# Nanobody substitutions against a PilZ domain-containing protein

The target is a PilZ domain-containing protein from Nitrobacteraceae.

Target sequence: MSEHRIAPRKRVFKAGTIEFGGGGIDCTVRNLSDTGAALSVESPAGIPSEFNLVVVSDQISRMCRVVWRKENRIGITFD

Starting nanobody, numbered sequentially rather than by an antibody scheme: QVQLQESGGGLVQPGGSLRLSCAASGTSVSIHMMGWYRQAPGKERELVASIFRSGSTDYAESVEGRFTISRDNVKNTLYLQMNSLKPEDTAMYYCRDLRLNSWGQGTQVTVSS

Predicted starting complex, target first:
Amino acid sequence: MSEHRIAPRKRVFKAGTIEFGGGGIDCTVRNLSDTGAALSVESPAGIPSEFNLVVVSDQISRMCRVVWRKENRIGITFD
Amino acid sequence: QVQLQESGGGLVQPGGSLRLSCAASGTSVSIHMMGWYRQAPGKERELVASIFRSGSTDYAESVEGRFTISRDNVKNTLYLQMNSLKPEDTAMYYCRDLRLNSWGQGTQVTVSS
Repeated sequence: MSEHRIAPRKRVFKAGTIEFGGGGIDCTVRNLSDTGAALSVESPAGIPSEFNLVVVSDQISRMCRVVWRKENRIGITFD
Repeated sequence: QVQLQESGGGLVQPGGSLRLSCAASGTSVSIHMMGWYRQAPGKERELVASIFRSGSTDYAESVEGRFTISRDNVKNTLYLQMNSLKPEDTAMYYCRDLRLNSWGQGTQVTVSS
């Protein structure tokens, strides 16, 4: 029996902050699940591979890792 | 002190259009990500449109193709053009500087036949 079922991503549209090294970059949060999210950003340049994602409306503050970058979007997985 | 003042709401028939304005002071509409939120009766506030510092825009699925966020950096004003309005767009609309914990008073949009 497979134990690798991933919860379905929920389509959302929420403001978020990519926090690292005392700084922050604005984003919007899309396709949120318990295991990951897609984020819209102004530019993927300068965003580290690991950071803390903050979504104040949902009281989320979680460490995450980037798994893909494409144009103005990045995909992340939560630790 | 940051102040945001929304205007342009009103009563409109389904299929109609409105243009909302948000005059900013104490901040610039171009230095942080800005957004429009709405709150319908009995519901939580939801973000419907955002504009990044660069001018790139993003939209909630429910309004994409119908709403357009924009700004005028000279007038320091954020806009929301709302076309093809539906009854479910009825809400109080707020603008916000998404880095600051500041809200305007809101402007009411009512879409009814």

Every structure and outcome here is a computational prediction, and no binding has been measured.

## R99M

Problem: The starting nanobody is the first template, meaning the best design so far. What happens when its CDR3 residue Arg99 becomes methionine?

Solution: R99M is predicted to diminish binding sharply. Arg99 forms a salt bridge with target Asp26 and a hydrogen bond to the backbone of target Gly24, while the variant has no reliable docked structure. Methionine is long but uncharged and cannot donate a side-chain hydrogen bond, which probably explains the loss.

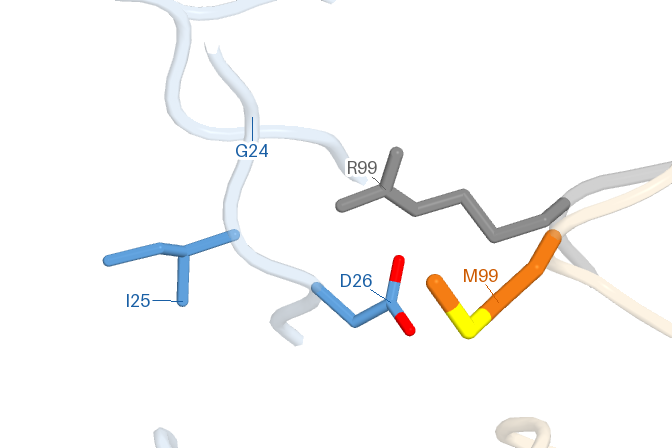
R99M laid onto the template's pose, with the old side chain gray, the new one orange and target Gly24, Ile25 and Asp26 blue. Only one of the repeated predictions is pictured each time, with dashes for its possible hydrogen bonds; the text counts only contacts that most of the models share.

## M33P

Problem: How does the template respond to proline in place of Met33 in CDR1?

Solution: The variant is expected to be a much weaker binder. Met33 rests against the target's strand residues Asp26 and Thr28, and with proline the complex becomes uncertain. Proline has less reach and constrains the backbone, so it may both remove packing and distort CDR1.

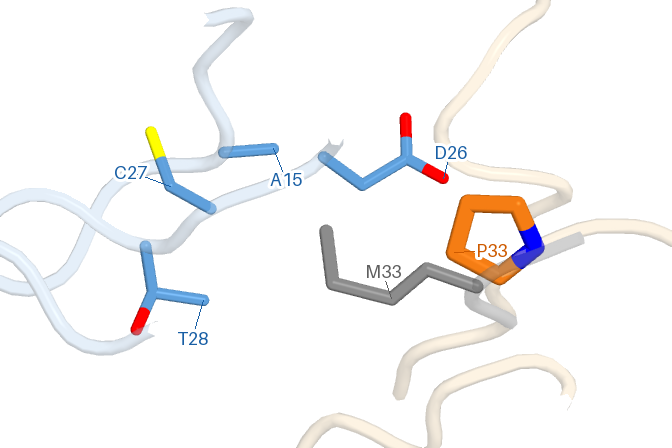
M33P with target Ala15, Asp26, Cys27 and Thr28.

## R53K

Problem: Does exchanging Arg53 in CDR2 for lysine make a difference?

Solution: This substitution is predicted to be tolerated, with essentially no change. Both side chains only graze target Glu42, and both are positively charged, so there is apparently little to gain or lose. The template keeps Arg53.

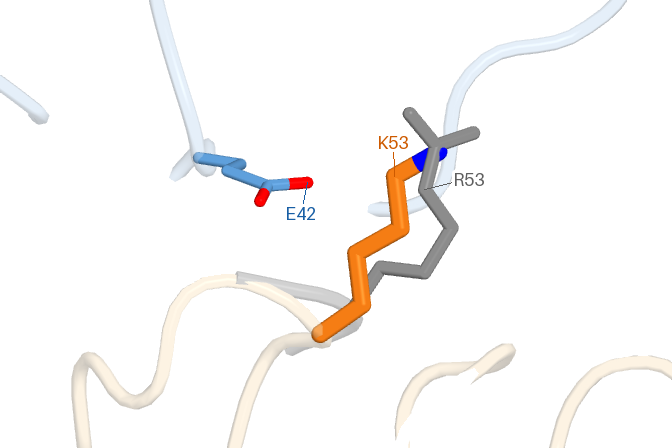
R53K with target Glu42.

## F52L and S54G

Problem: CDR2 receives leucine at position 52 and glycine at 54. How does this variant compare with the template?

Solution: The pair is predicted to be damaging. The nanobody's Phe52 packs against target Cys27, Val41 and Glu42, and its Ser54 hydrogen-bonds to Glu42 through both backbone and side chain. The variant cannot be placed with confidence. Leucine lacks the broad ring and glycine lacks the hydroxyl, so either could be responsible.

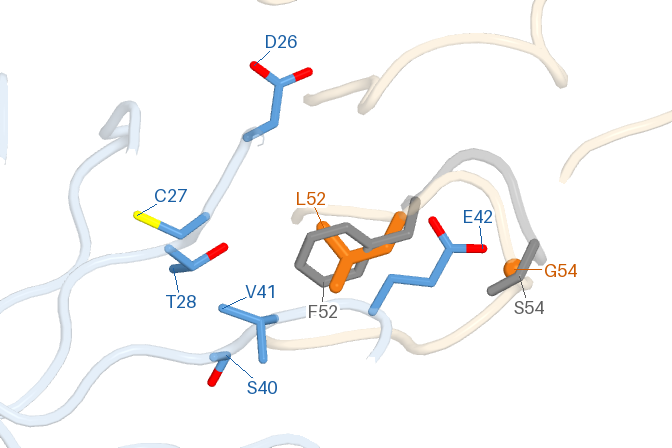
F52L and S54G with target residues including Cys27, Val41 and Glu42.

## S50D

Problem: What follows from replacing Ser50 in CDR2 with aspartate?

Solution: A large drop in binding is predicted. Ser50 only brushes target Phe13 and Thr28, yet the variant has no dependable binding mode. Such slight contacts do not explain the result, though aspartate might bury a charge where it has no partner.

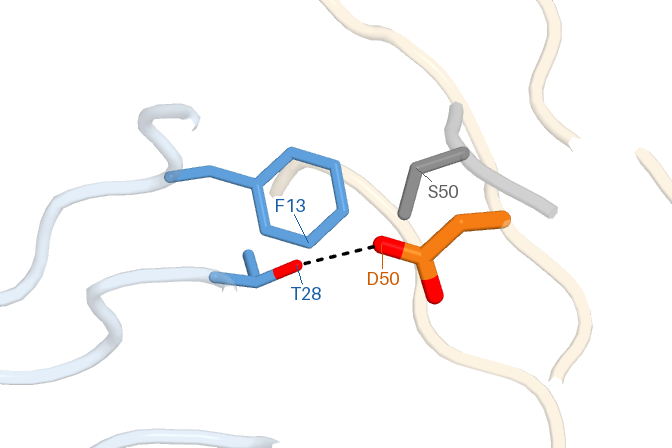
S50D with target Phe13 and Thr28.

## F52T and Y59L

Problem: What is the effect of threonine at position 52 together with leucine at 59, both in CDR2?

Solution: Together they are predicted to diminish binding greatly. The nanobody's Phe52 covers target Cys27, Val41 and Glu42, while its Tyr59 makes a backbone hydrogen bond to target Arg30. No convincing complex remains in the variant. Leucine could in principle keep a backbone bond, so suspicion falls on the lost ring at 52, but neither substitution is tested alone.

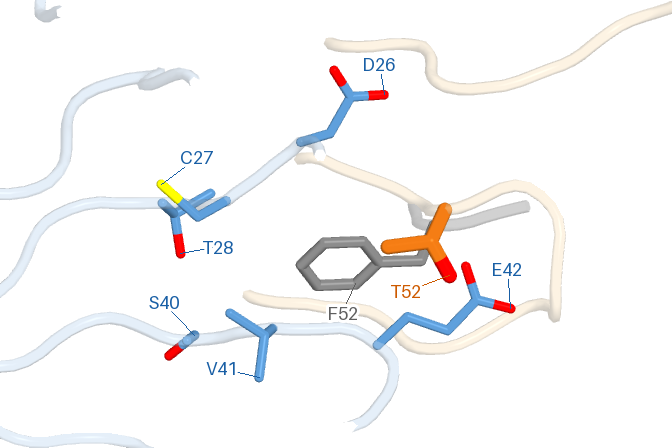
F52T laid onto the template's pose, with target residues including Cys27, Val41 and Glu42.

## S54H and D58W

Problem: Histidine replaces Ser54 and tryptophan replaces Asp58. How does the nanobody fare with these two rings in CDR2?

Solution: A far weaker binder is expected. In the template, Ser54 bonds to target Glu42, while Asp58 packs on target Phe13, hydrogen-bonds to Thr28 and Ser40, and forms a salt bridge with Arg30. The variant's placement is unresolved. Tryptophan removes the charge and may crowd this site, although histidine could also contribute.

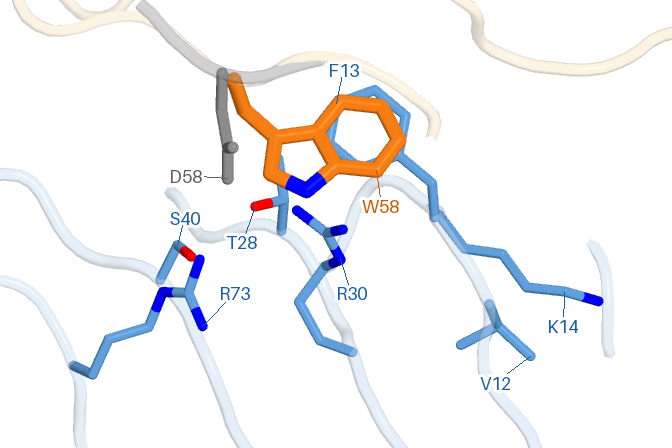
D58W laid onto the template's pose, with target residues including Phe13, Thr28, Arg30 and Ser40.

## S56R and Y59G

Problem: What do arginine at position 56 and glycine at 59 do to the template's CDR2?

Solution: The combination is predicted to boost binding. Whereas Ser56 hardly reaches target Asn72, Arg56 packs against it and hydrogen-bonds to the backbone of target Val41. Gly59 keeps the bond to target Arg30, which uses the nanobody's backbone and needs no tyrosine ring. The nanobody's Arg53 also gains a backbone hydrogen bond to target Glu42.

Arginine's reach is a plausible cause, but glycine may help by letting CDR2 adjust. Both substitutions enter the template.

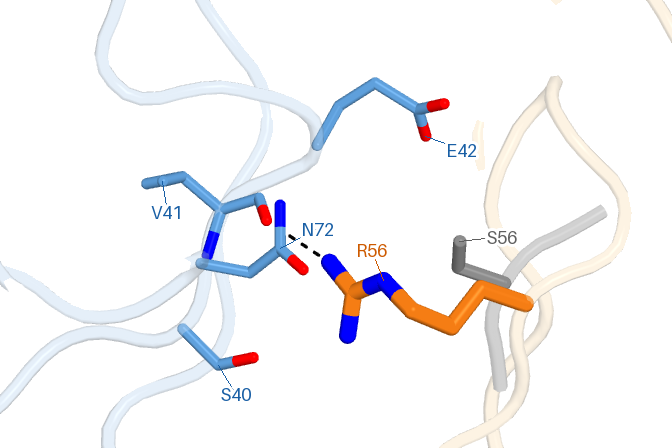
S56R with target Ser40, Val41, Glu42 and Asn72.

## D58L and G59Y

Problem: In CDR2 of the new template, Asp58 becomes leucine and Gly59 returns to tyrosine. What is the result?

Solution: These substitutions are predicted to be highly damaging. The template's Asp58 contacts target Phe13, Thr28 and Arg30, and its Gly59 holds the backbone bond to Arg30. The variant has no trustworthy pose. Tyrosine supports that same bond in the starting nanobody, so leucine's lack of charge is the likelier cause, though the pairing leaves this open.

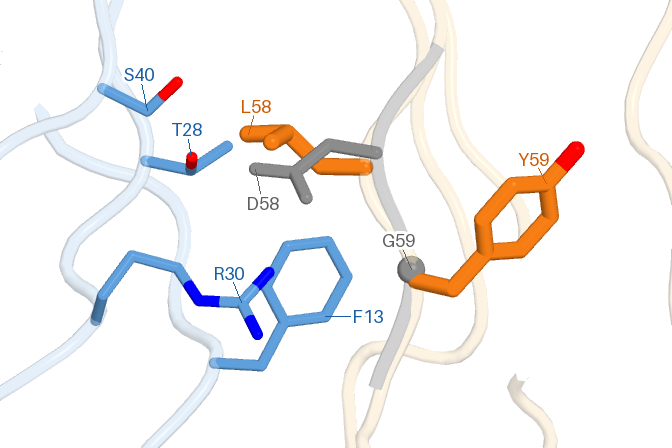
D58L and G59Y laid onto the template's pose, with target Phe13, Thr28, Arg30 and Ser40.

## D58G

Problem: What happens when the only substitution is glycine for Asp58 in CDR2?

Solution: Predicted binding falls steeply. Glycine has no side chain to pack on target Phe13, hydrogen-bond to Thr28 or pair with Arg30, and the docking becomes unreliable. This variant isolates position 58. Since glycine cannot be too bulky, the result suggests that the acidic side chain itself is needed, although added flexibility may play a part.

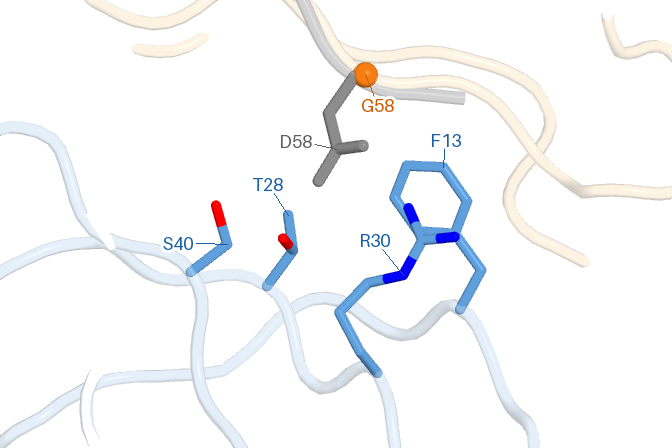
D58G laid onto the template's pose, with target Phe13, Thr28, Arg30 and Ser40.

## M33H and D58Y

Problem: How does histidine at CDR1 position 33 combine with tyrosine at CDR2 position 58?

Solution: This variant is expected to be a much weaker binder. The template's Met33 lies along target Asp26, Cys27 and Thr28 and makes a backbone hydrogen bond to Asp26, while its Asp58 engages target Phe13, Thr28 and Arg30. The variant yields no credible complex. Losing the salt bridge to Arg30 could be enough, so histidine's own effect is unknown.

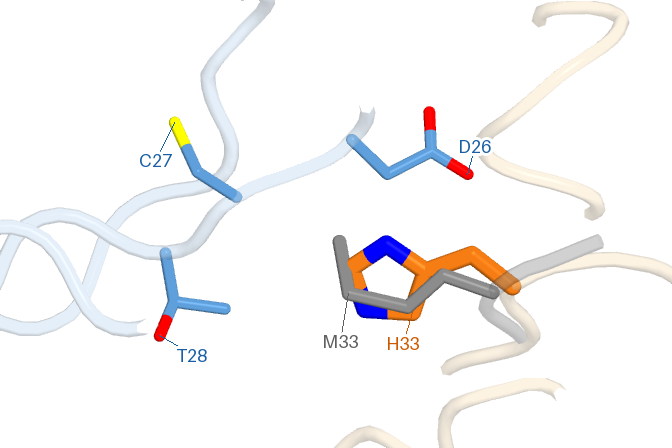
M33H laid onto the template's pose, with target Asp26, Cys27 and Thr28.

## L98F

Problem: What does phenylalanine do in place of Leu98 in CDR3?

Solution: L98F is predicted to be advantageous. In this template Leu98 makes only glancing contact with target Ala15, whereas Phe98 packs on both Ala15 and Asp26. The larger, flat side chain probably covers these strand residues more fully.

Elsewhere, the nanobody's Phe52 gains packing on target Ser40 and its Arg56 gains a hydrogen bond to that serine, while its framework Glu61 loses packing on target Arg11. Phe98 joins the template.

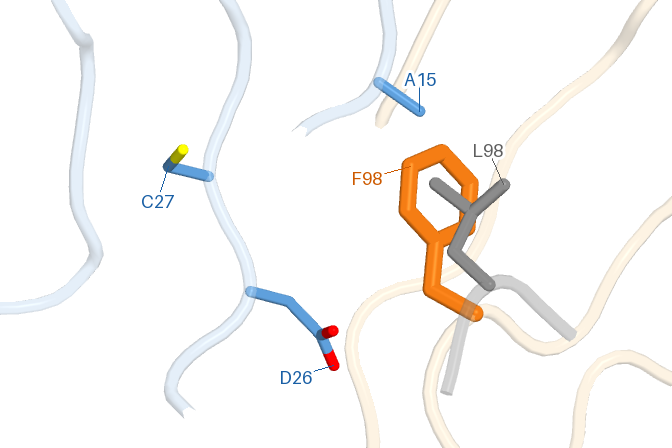
L98F with target Ala15, Asp26 and Cys27.

## I31R

Problem: Does arginine in place of Ile31 in CDR1 alter the outcome?

Solution: The substitution is predicted to be neutral. Neither residue makes lasting contact with the target, which is probably why so large a change in chemistry has so little effect. Ile31 stays in the template.

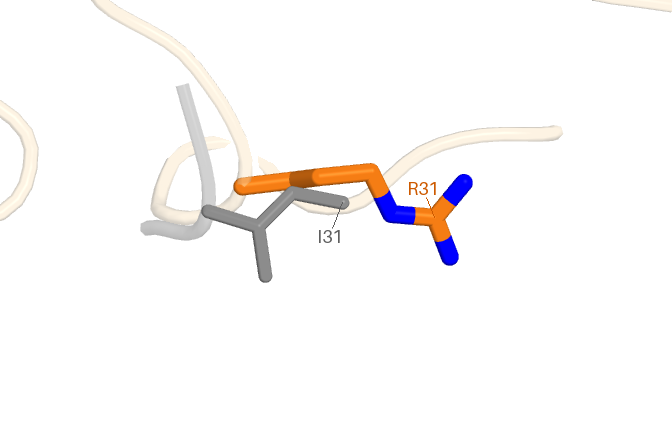
I31R, with no target residue near enough to be drawn.

## R56T

Problem: How does the template fare with threonine instead of Arg56 in CDR2?

Solution: R56T is predicted to diminish binding markedly. Arg56 hydrogen-bonds to target Ser40 and the Val41 backbone and packs on Asn72, but Thr56 merely skims Asn72. The nanobody also loses the backbone bond from Arg53 to target Glu42 and the packing of Phe98 on target Asp26. A new hydrogen bond from its Asp58 to target Ser40 does not compensate. Threonine, like the original serine, seems too short to span this site.

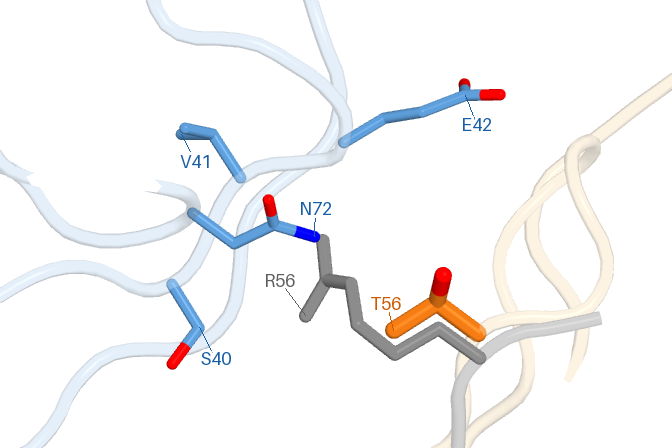
R56T with target Ser40, Val41, Glu42 and Asn72.

## S54D

Problem: What is the consequence of changing Ser54 in CDR2 to aspartate?

Solution: A weaker binder is expected. Ser54 hydrogen-bonds to target Glu42 through backbone and hydroxyl, whereas Asp54 brings a negative charge close to that acidic residue. Repulsion probably displaces the loop, since the nanobody's Arg53 also loses its bond to Glu42 and its Arg56 loses the bond to target Ser40.

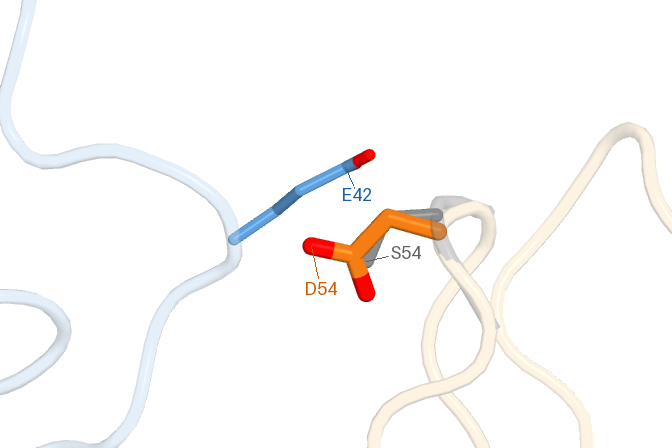
S54D with target Glu42.

## D58E

Problem: What happens when Asp58 in CDR2 is exchanged for glutamate?

Solution: D58E is predicted to boost binding. Glu58 retains the packing on target Phe13 and the salt bridge with Arg30, and adds hydrogen bonds to target Thr28 and Ser40. Aspartate makes those bonds in the starting nanobody but not in this template, so the extra methylene probably helps the carboxylate reach all its partners in the present arrangement. Unlike glycine, leucine, tyrosine and tryptophan, glutamate preserves the charge. It is carried forward.

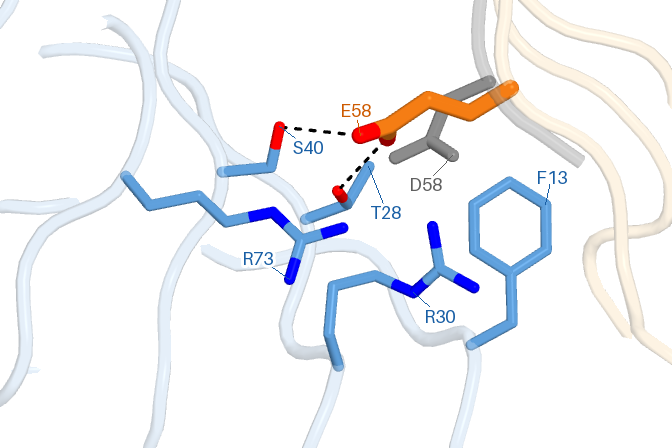
D58E with target Phe13, Thr28, Arg30, Ser40 and Arg73.

## The resulting nanobody

The best design carries S56R, D58E, Y59G and L98F. It is expected to be a much stronger binder than the starting nanobody, and its interface is modelled with confidence.

Final sequence: QVQLQESGGGLVQPGGSLRLSCAASGTSVSIHMMGWYRQAPGKERELVASIFRSGRTEGAESVEGRFTISRDNVKNTLYLQMNSLKPEDTAMYYCRDFRLNSWGQGTQVTVSS

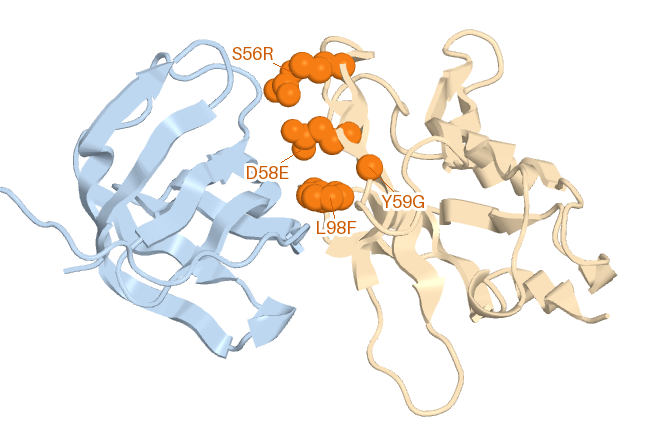
The final complex, with the target pale blue, the nanobody pale orange and the side chains that differ from the start shown as orange spheres.

## What this target wants from a binder

The predictions favor matched charges and sufficient reach. Nanobody position 58 calls for an acid, preferably glutamate, facing target Arg30, Thr28 and Ser40. Position 99 suits arginine, paired with target Asp26 and the Gly24 backbone. Position 56 also suits arginine, which extends to target Ser40, Val41 and Asn72. At 54, a small neutral hydrogen-bond donor such as serine fits target Glu42.

Packing comes from the nanobody's Met33 along target Asp26 to Thr28, and from its Phe98 over target Ala15 and Asp26. Its Phe52 covers target Ser40 to Glu42, though that ring is replaced only in paired substitutions. In the framework, Leu47 and Ala60 rest on target Phe13 and Glu61 pairs with target Arg11, all untested by substitution.

The predictions argue against uncharged residues at nanobody position 58, methionine at 99, a short side chain at 56, proline at 33, and aspartate at 50 or 54. Arginine at 31 and lysine at 53 appear harmless but bring no computed gain.